# Redesigning an antibody Fv against a small zinc finger protein

The target was the small CPxCG-related zinc finger protein from Acrocarpospora.

Target sequence: MAYADWLAIYDRSYEDPPSTNIAECPDCGARELRLAFVQDTWNPERGVPRFWCGSCLTGIFFCGFTMPENATVVSAAEIPNFRIISPDD

Starting Fv, numbered sequentially along each chain: VH: QVQLVQSGGGVVQPRRSLRLSCAASGFTFSKYAMHWVRQAPGKGLEWVAVISYDGSEKYYADSVKGRFTVSRDNSKNTLYLQMNSLRAEDTSVYYCARELHESDEDLFATLDLGTWGQGTLVTVSS VL: QPVLTQPPSASGSPGQRVTISCSGSSSRFKRSFVNWYQQLPGTAPKLLIYSNYKRPSGVPDRFSGSKSGTSASLAISGLQSEDEAVYYCAAPSRDRGQGVVFGGGTKLTVL

Predicted complex (target, then binder):
């Protein structure tokens, strides 16, 4: 239901990071979306994207992907707990 | 030497059950996610299941979800596949496979299938 | 998940270079790391290439991989008769890594 909306914004944010700043959260409408990557220990080119709203703490995450240039790399501890939207929900 | 030795295959009738085993040696089993992959005779590879290093996460292909259960016993260095409600289309050689690298606490799996067992044939026939 | 498309067959003569393609169109595939597996006749698959281009220990450097957007490629240079096998590409089948999809396989014949 909501997953496709989250995925579309994520795809845009990945390709064009500044667009993240003006995008509205699909769930609450706030302009508080964040994209950060947890870097893989064994392959530094790979990062697990985390994409969430800082206002309502809802978001999605993925398997490890190629990180874009200028990716924001963080530790998992720096990412807040957020409610995960799943394609199976 | 890293080894995966499989057992438990055979011929079974439809709607019956079978449990496959995959015994690991030569590495710290409890640090690796494990996979099951199958191959029908004359066909390509089909991923079946994955289980996290501690068994806390399990995922299945849609074709087997609800019928197959992956499990592991880290004290025995053994991976299992419980196959219930077997169908003719489950006839395959079943491989266990180990992830290439140790699991990271922050990543479920990298899906790099580094070491493979020898395979075991399961035939489901009337 | 969309199918990973490989040609069903390929061929080359000893000493030549052959390439095998693997195509996917989803945004997931575009960003994914692709693996290649070699399956010699009557044997289990063997990881040949991971992370698009990396070779596990013991895989000769005449095997190489690359990826560009919707397409991945396995190249085999200095082709040898023992390279006759089926080659499978693989990628994540779901966004959160809850599965693997394999291509249909390419049967390589060495003439």
């Amino acid at each position: 239901m909501a997953y496709a909306d989250w995925l579309a914004i994520y795809d845009r944010s990945y390709e064009d990071p500044p667009s993240t700043n003006i995008a509205e959260c699909p769930d609450c409408g706030a302009r508080e979306l964040r994209l950060a990557f947890v870097q893989d220990t064994w392959n530094p080119e790979r990062g697990v994207p985390r994409f969430w709203c800082g206002s309502c703490l809802t978001g999605i995450f993925f398997c490890g992907f190629t990180m874009p240039e200028n990716a924001t790399v963080v530790s998992a501890a720096e990412i807040p707990n957020f409610r995960i939207i799943s394609p199976d929900d | 030497q890293v080894q995966l030795v499989q057992s438990g295959g055979g011929v079974v009738q439809p709607r019956r059950s079978l449990r496959l085993s995959c015994a690991a040696s030569g590495f710290t089993f409890s640090k690796y996610a494990m996979h099951w992959v199958r191959q029908a005779p004359g066909k390509g590879l089909e991923w079946v299941a994955v289980i996290s290093y501690d068994g806390s996460e399990k995922y299945y292909a849609d074709s087997v979800k609800g019928r197959f259960t992956v499990s592991r016993d880290n004290s025995k260095n053994t991976l299992y596949l419980q196959m219930n409600s077997l169908r003719a289309e489950d006839t395959s050689v079943y491989y266990c496979a180990r992830e290439l690298h140790e699991s990271d606490e922050d990543l479920f799996a990298t899906l790099d299938l580094g070491t493979w067992g020898q395979g075991t044939l399961v035939t489901v026939s009337s | 998940q969309p199918v990973l498309t490989q040609p069903p067959s390929a061929s080359g003569s000893p000493g030549q270079r052959v390439t095998i393609s693997c195509s996917g169109s989803s945004s997931r595939f575009k960003r994914s790391f692709v693996n290649w597996y070699q399956q010699l006749p009557g044997t289990a698959p063997k990881l040949l290439i991971y992370s698009n281009y990396k070779r596990p220990s013991g895989v000769p450097d005449r095997f190489s991989g690359s990826k560009s957007g919707t397409s991945a490629s396995l190249a085999i240079s200095g082709l040898q008769s023992e390279d006759e096998a089926v080659y499978y590409c693989a990628a994540p089948s779901r966004d959160r890594g809850q599965g693997v999809v394999f291509g249909g396989g390419t049967k390589l014949t060495v003439l």

Every structure and every effect on binding described here was predicted by computation, not measured.

## Mutant 1

VL D95I with VL G97F ranked lower than the starting design, which remained the parent sequence. In CDR-L3, Asp95 had hydrogen-bonded to target Tyr3 and paired backbones with target Cys63. The isoleucine reached Tyr3 through its backbone and touched target Pro87, but lost the Cys63 pairing. VL Phe97 lay against target Phe61 and Phe62, yet the added hydrophobic contact apparently did not repay what the loop gave up.

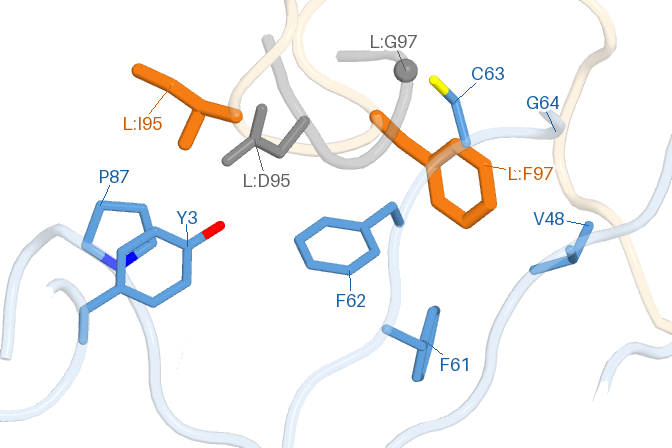
VL D95I and G97F near target Tyr3, Phe61, Phe62, Cys63 and Pro87, with old side chains gray, new ones orange and target residues blue. In every panel, a dashed line is a polar contact in that particular model; the text counts only contacts that most of the models share.

## Mutant 2

Combining VL S27R and VL S32H also lowered the ranking. VL Arg27 found no lasting partner. VL His32 settled against target Phe65, which the serine had only grazed, while VL Arg28 left that ring and VL Arg31 lost a backbone hydrogen bond to target Thr66. The larger histidine may have crowded its CDR-L1 neighbors.

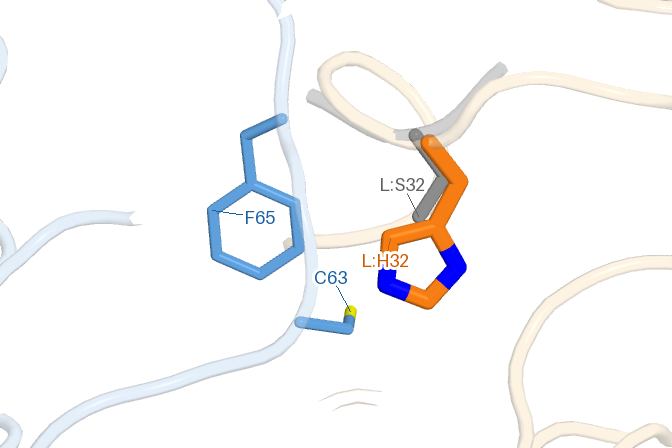
VL S32H beside target Cys63 and Phe65.

## Mutant 3

VH E102D with VL S27R ranked about level with the parent sequence and was not kept. This time VL Arg27 formed a salt bridge with target Asp11, while VH Asp102 lost the backbone hydrogen bond that the glutamate had made to target Trp42. The gain and loss may have cancelled, or both may have mattered little.

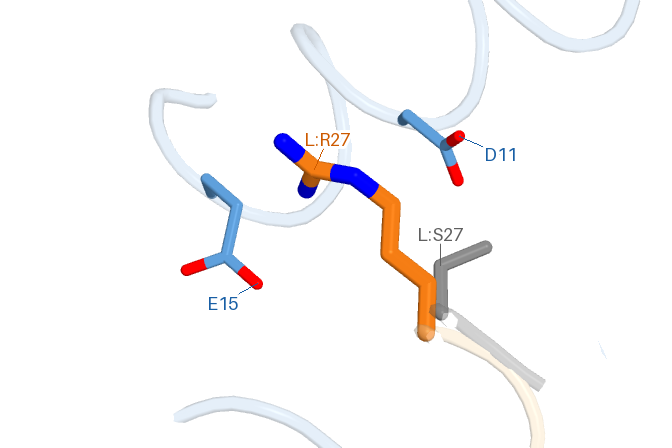
VL S27R near target Asp11 and Glu15.

## Mutant 4

The mutant carrying VH E102R and VL R31K ranked lower. VL Arg31 had bridged target Asp11 and Glu15 while lying against Tyr14 and Phe65. Lysine retained the aromatic contacts and the Glu15 bridge but released Asp11. VH Arg102 lost the backbone bond to target Trp42, and the Fv shifted, so the cost could not be assigned to either substitution.

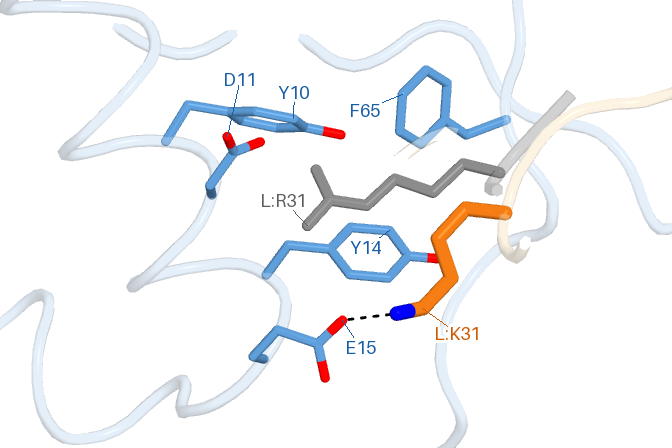
VL R31K among target Asp11, Tyr14, Glu15 and Phe65.

## Mutant 5

VL R31S and VL F33Y left the ranking essentially unchanged, and the parent sequence stood. Serine gave up the salt bridges to target Asp11 and Glu15 but kept the backbone pairing with Thr66, and tyrosine preserved aromatic contact with target Arg46 and Phe65. The Fv moved, bringing VH Lys65 into a salt bridge with target Asp88, which perhaps compensated. VL Arg31 was evidently replaceable in this setting.

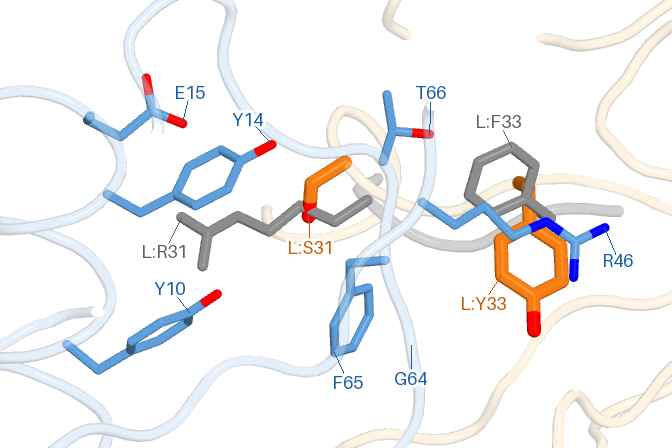
VL R31S and F33Y with target Tyr14, Glu15, Arg46, Phe65 and Thr66.

## Mutant 6

At the same positions, VL R31A with VL F33N ranked lower. The complex could not be modelled reliably, so no new contacts could be read. In the parent sequence, VL Phe33 had covered target Glu45, Arg46, Phe65 and Thr66. Given mutant 5, losing that ring was a plausible cause, although the alanine may have contributed.

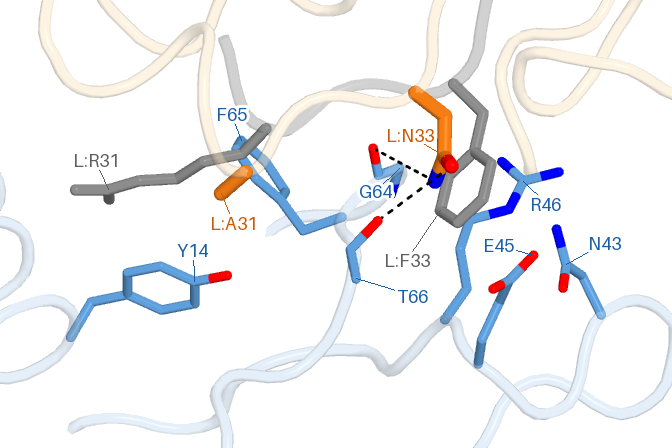
VL R31A and F33N shown with target Tyr14, Glu45, Arg46, Phe65 and Thr66.

## Mutant 7

VH L107W plus VL S32G ranked much like the parent sequence and was not carried forward. VH Leu107 had rested on target Asp40 and Val48, and tryptophan extended that footprint to Arg46, Gly47 and Gly64. VL Gly32 made only glancing contact, and VL Ser51 lost its hydrogen bond to target Arg46. Covering more of the target brought no predicted advantage here.

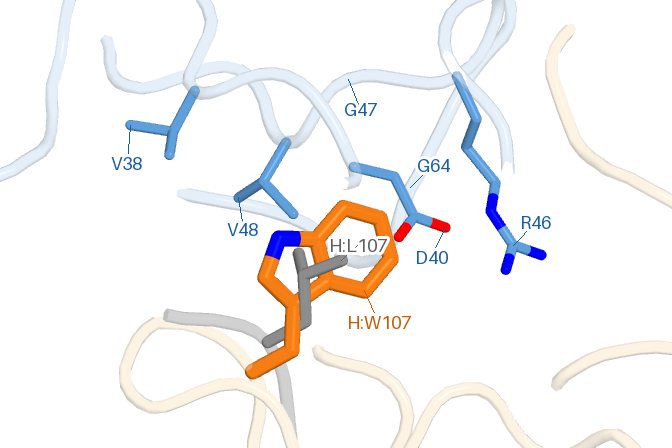
VH L107W against target Asp40, Arg46, Gly47, Val48 and Gly64.

## Mutant 8

VL R94Y with VL Q98N ranked higher and became the parent sequence. Neither original side chain had engaged the target much. VL Tyr94 now nestled against target Phe62 and Phe65, hydrogen-bonded to the Gly64 backbone, and used its own backbone to bond with target Tyr3. VL Asn98 bonded to the backbone of target Phe61 and Cys63.

An aromatic ring and a short amide seemed well matched to a loop offering both phenylalanines and accessible peptide groups. The Fv also shifted, gaining the salt bridge from VH Lys65 to target Asp88, so the benefit may have been spread across the interface.

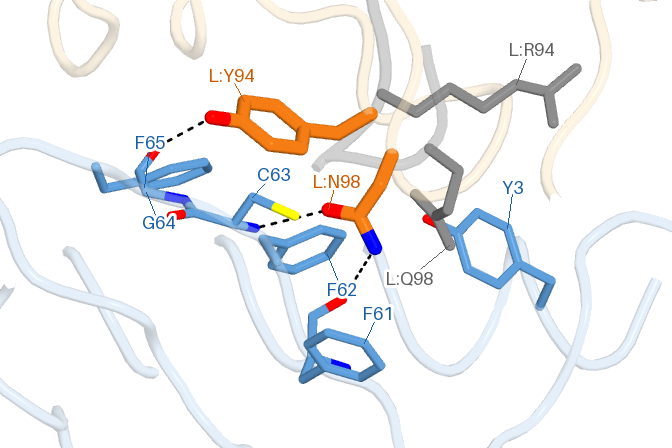
VL R94Y and Q98N near target Tyr3 and Phe61 through Phe65, with the old binder superimposed on the new pose.

## Mutant 9

Against the new parent sequence, VH Y59K with VH D106N ranked lower. VH Tyr59 had only brushed the target, and lysine made no stable contact. VH Asn106 kept the backbone bond to target Arg50 while trading Ala76 for Val38. The cost may have been indirect: VH Phe108 and Leu111 came off target Cys63, and VH Asp104 approached the like charge of target Asp40, although it regained a bond to Thr41.

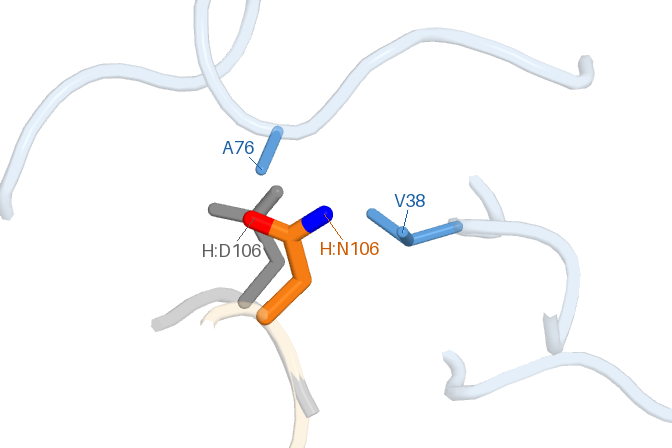
VH D106N with target Val38 and Ala76.

## Mutant 10

The ranking fell with VL K54I and VL Y94K. Isoleucine removed a hydrogen bond to target Asn43. Lysine surrendered the tyrosine's packing on target Phe62 and Phe65, along with its bonds to Tyr3 and Gly64, and the Fv changed position. A flexible cation was probably a poor replacement for a ring in this aromatic patch, though either substitution could have hurt.

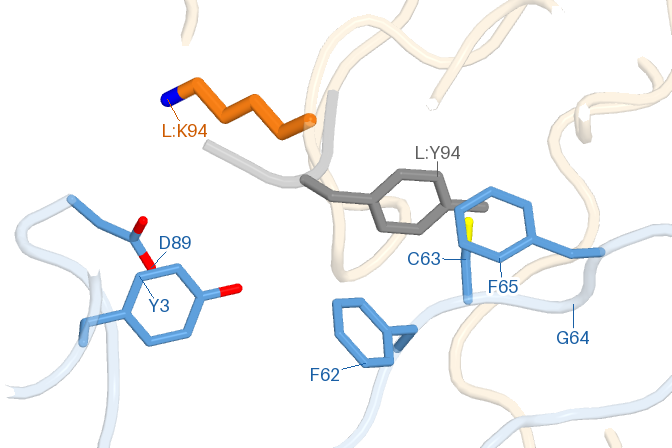
VL Y94K near target Tyr3, Phe62, Cys63, Phe65 and Asp89.

## Mutant 11

VH A109V together with VL S32A ranked higher, and both entered the parent sequence. The valine, like the alanine before it, scarcely reached target Cys63. VL Ala32 set its methyl group against target Phe65, where serine had made no consistent contact. VL Pro92 also met Phe65, and VL Tyr94 gained target Leu7 and Tyr10. This suggested a snugger hydrophobic cluster, without showing which substitution was responsible.

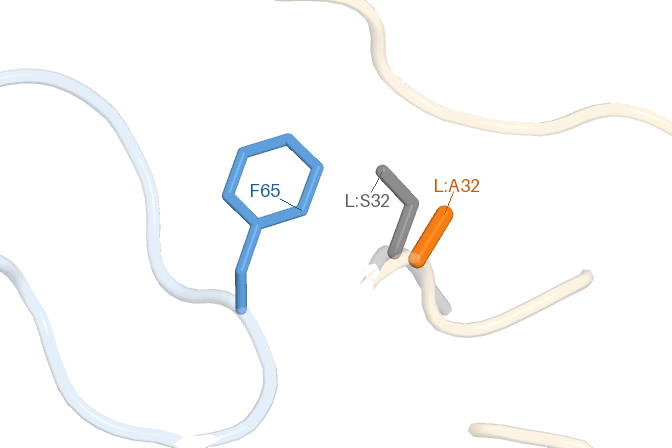
VL S32A next to target Phe65.

## Mutant 12

VH L107Q and VL S51Y moved the ranking higher and were carried forward. Where leucine had simply leaned on target Asp40, glutamine hydrogen-bonded to it while still touching Val48, plausibly a better match for a partly charged site. VL Tyr51 exchanged the serine's hydrogen bond to target Asn43 for packing against Asn43 and Arg46. Together these gains apparently outweighed VL Tyr53 losing its bond to target Glu45 and VL Phe33 leaving target Phe65.

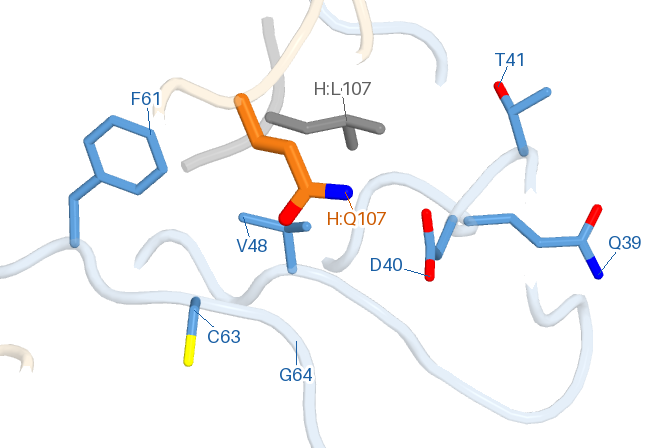
VH L107Q among target Gln39, Asp40, Thr41 and Val48.

## Mutant 13

VH E102I with VL R31E ranked far lower than the updated parent sequence. No dependable model of the complex emerged, leaving only the earlier contacts to reason from. VL Arg31 had paired with target Asp11 and Glu15, so a glutamate there would probably have been repelled. The isoleucine might also have disturbed the backbone bond to target Trp42.

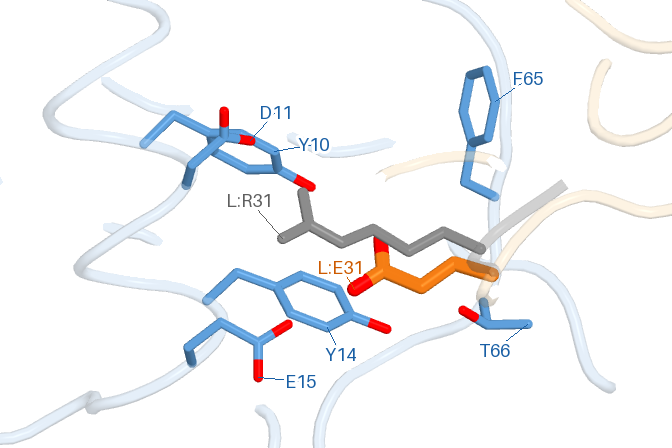
VL R31E near target Asp11, Tyr14 and Glu15, with the mutant superimposed on the earlier design's pose.

## Mutant 14

Substituting VH T110N and VL F33V likewise gave a far lower ranking. VL Phe33 had spanned target Asn43, Glu45, Arg46 and Thr66; valine instead contacted Gly64 and Phe65. VH Asn110 gained hydrogen bonds to target Arg46, while VH Gln107 switched from target Asp40 to the Gln39 backbone. As in mutant 6, the missing ring was a likely factor, but the contacts alone did not explain so large a drop.

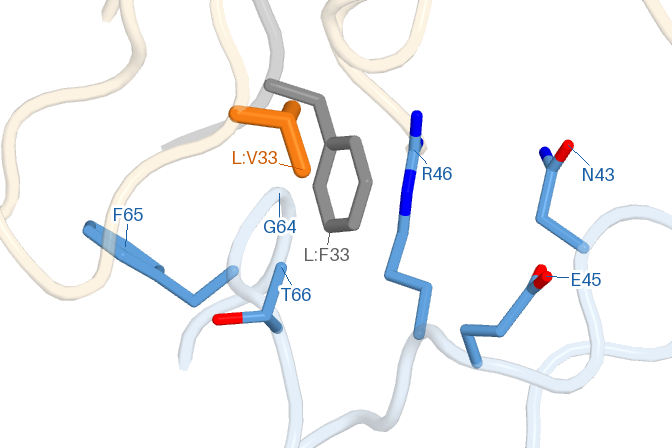
VL F33V with target Asn43, Glu45, Arg46 and Gly64 through Thr66.

## Mutant 15

The reversion VL Y51S, paired with VL Y94E, ranked lower. Serine recovered hydrogen bonds to target Asn43 and Arg46 in place of ring packing. Glutamate hardly reached target Leu7, whereas VL Tyr94 had sat among target Leu7, Tyr10, Phe62 and Phe65 and bonded to Asp11. Read alongside mutant 10, this suggested that the patch suited tyrosine better than a charge of either sign.

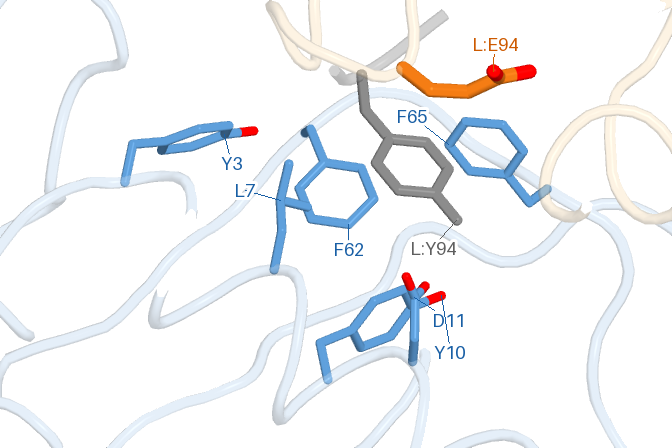
VL Y94E amid target Leu7, Tyr10, Asp11, Phe62 and Phe65.

## Mutant 16

With VH D104S and VL G97R, the design ranked far lower. Serine removed the like-charge pairing with target Asp40, but also the hydrogen bond to Thr41. VL Arg97 abandoned the glycine's backbone bond to target Tyr3 and reached Ile84, Ile85 and Ser86. The Fv shifted, separating VH Lys65 from target Asp88 and breaking the backbone bond from VH Asp106 to target Arg50. As in mutant 1, bulk at VL position 97 may have been hard to accommodate.

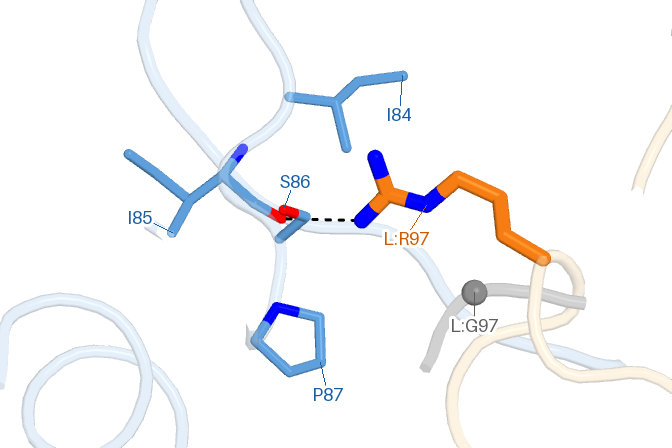
VL G97R beside target Ile84 through Pro87, with the old binder superimposed on the new pose.

## Mutant 17

VH H101E with VH L111G ranked on a par with the parent sequence, which was retained. Glutamate lay against target Trp42 as histidine had, while glycine gave up the leucine's contact with target Cys63. VH Gln107 gained a bond to the target Gly64 backbone, and VL Tyr53 regained its bond to target Glu45. Neither replaced side chain seemed essential, though these gains may have masked a cost.

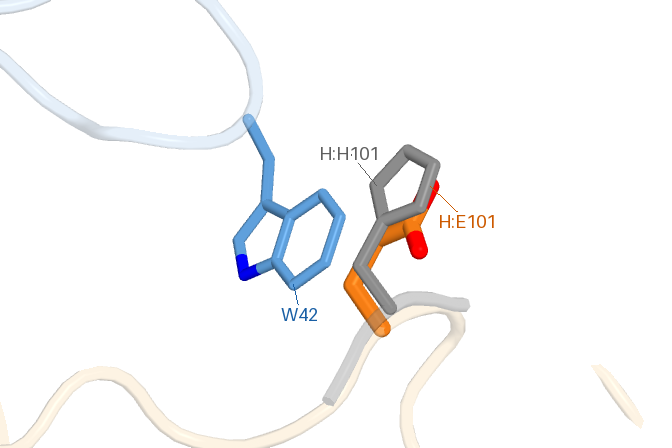
VH H101E beside target Trp42.

## The best design and what the predictions favor

Mutant 12 was the best design overall, ranking far higher than the start with a confidently predicted interface. It carried VH L107Q and A109V, and VL S32A, S51Y, R94Y and Q98N.

Final sequence: VH: QVQLVQSGGGVVQPRRSLRLSCAASGFTFSKYAMHWVRQAPGKGLEWVAVISYDGSEKYYADSVKGRFTVSRDNSKNTLYLQMNSLRAEDTSVYYCARELHESDEDQFVTLDLGTWGQGTLVTVSS VL: QPVLTQPPSASGSPGQRVTISCSGSSSRFKRAFVNWYQQLPGTAPKLLIYYNYKRPSGVPDRFSGSKSGTSASLAISGLQSEDEAVYYCAAPSYDRGNGVVFGGGTKLTVL

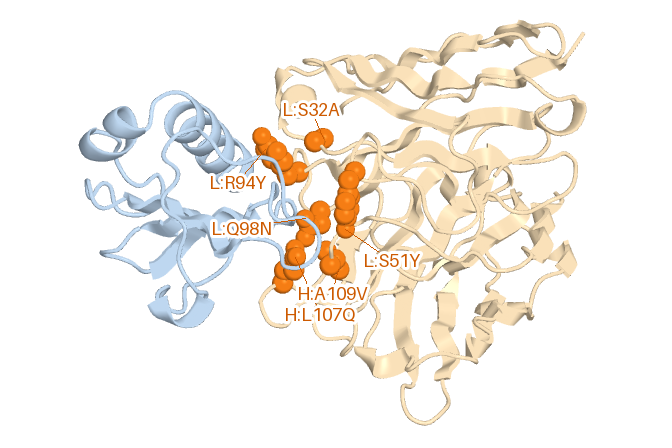
The final complex, with the target pale blue, the binder pale orange and side chains that differ from the start as orange spheres.

Because substitutions came in pairs, preferences at single positions remained inferences. Around the target's Phe61 to Thr66 loop and nearby Leu7 and Tyr10, the predictions favored close packing combined with backbone hydrogen bonds: tyrosine at VL 94, a short amide at VL 98 and a small alanine at VL 32. Along target Asp40 to Val48, they favored aromatic rings at VL 33 and 51 and a neutral hydrogen-bonding side chain at VH 107.

Salt bridges completed the modelled interface, joining VL Arg28 to target Asp11, VL Arg31 to target Asp11 and Glu15, VH Asp112 to target Arg46, and VH Lys65 and VL Arg96 to target Asp88. Serine was tolerated at VL 31 when a ring remained at VL 33.

The predictions argued against an acid at VL 31, a charge at VL 94, a nonaromatic residue at VL 33, and bulk at VL 32 or 97. They favored side chains that matched the local chemistry while preserving the aromatic contacts of VL, over those that merely touched more of the target.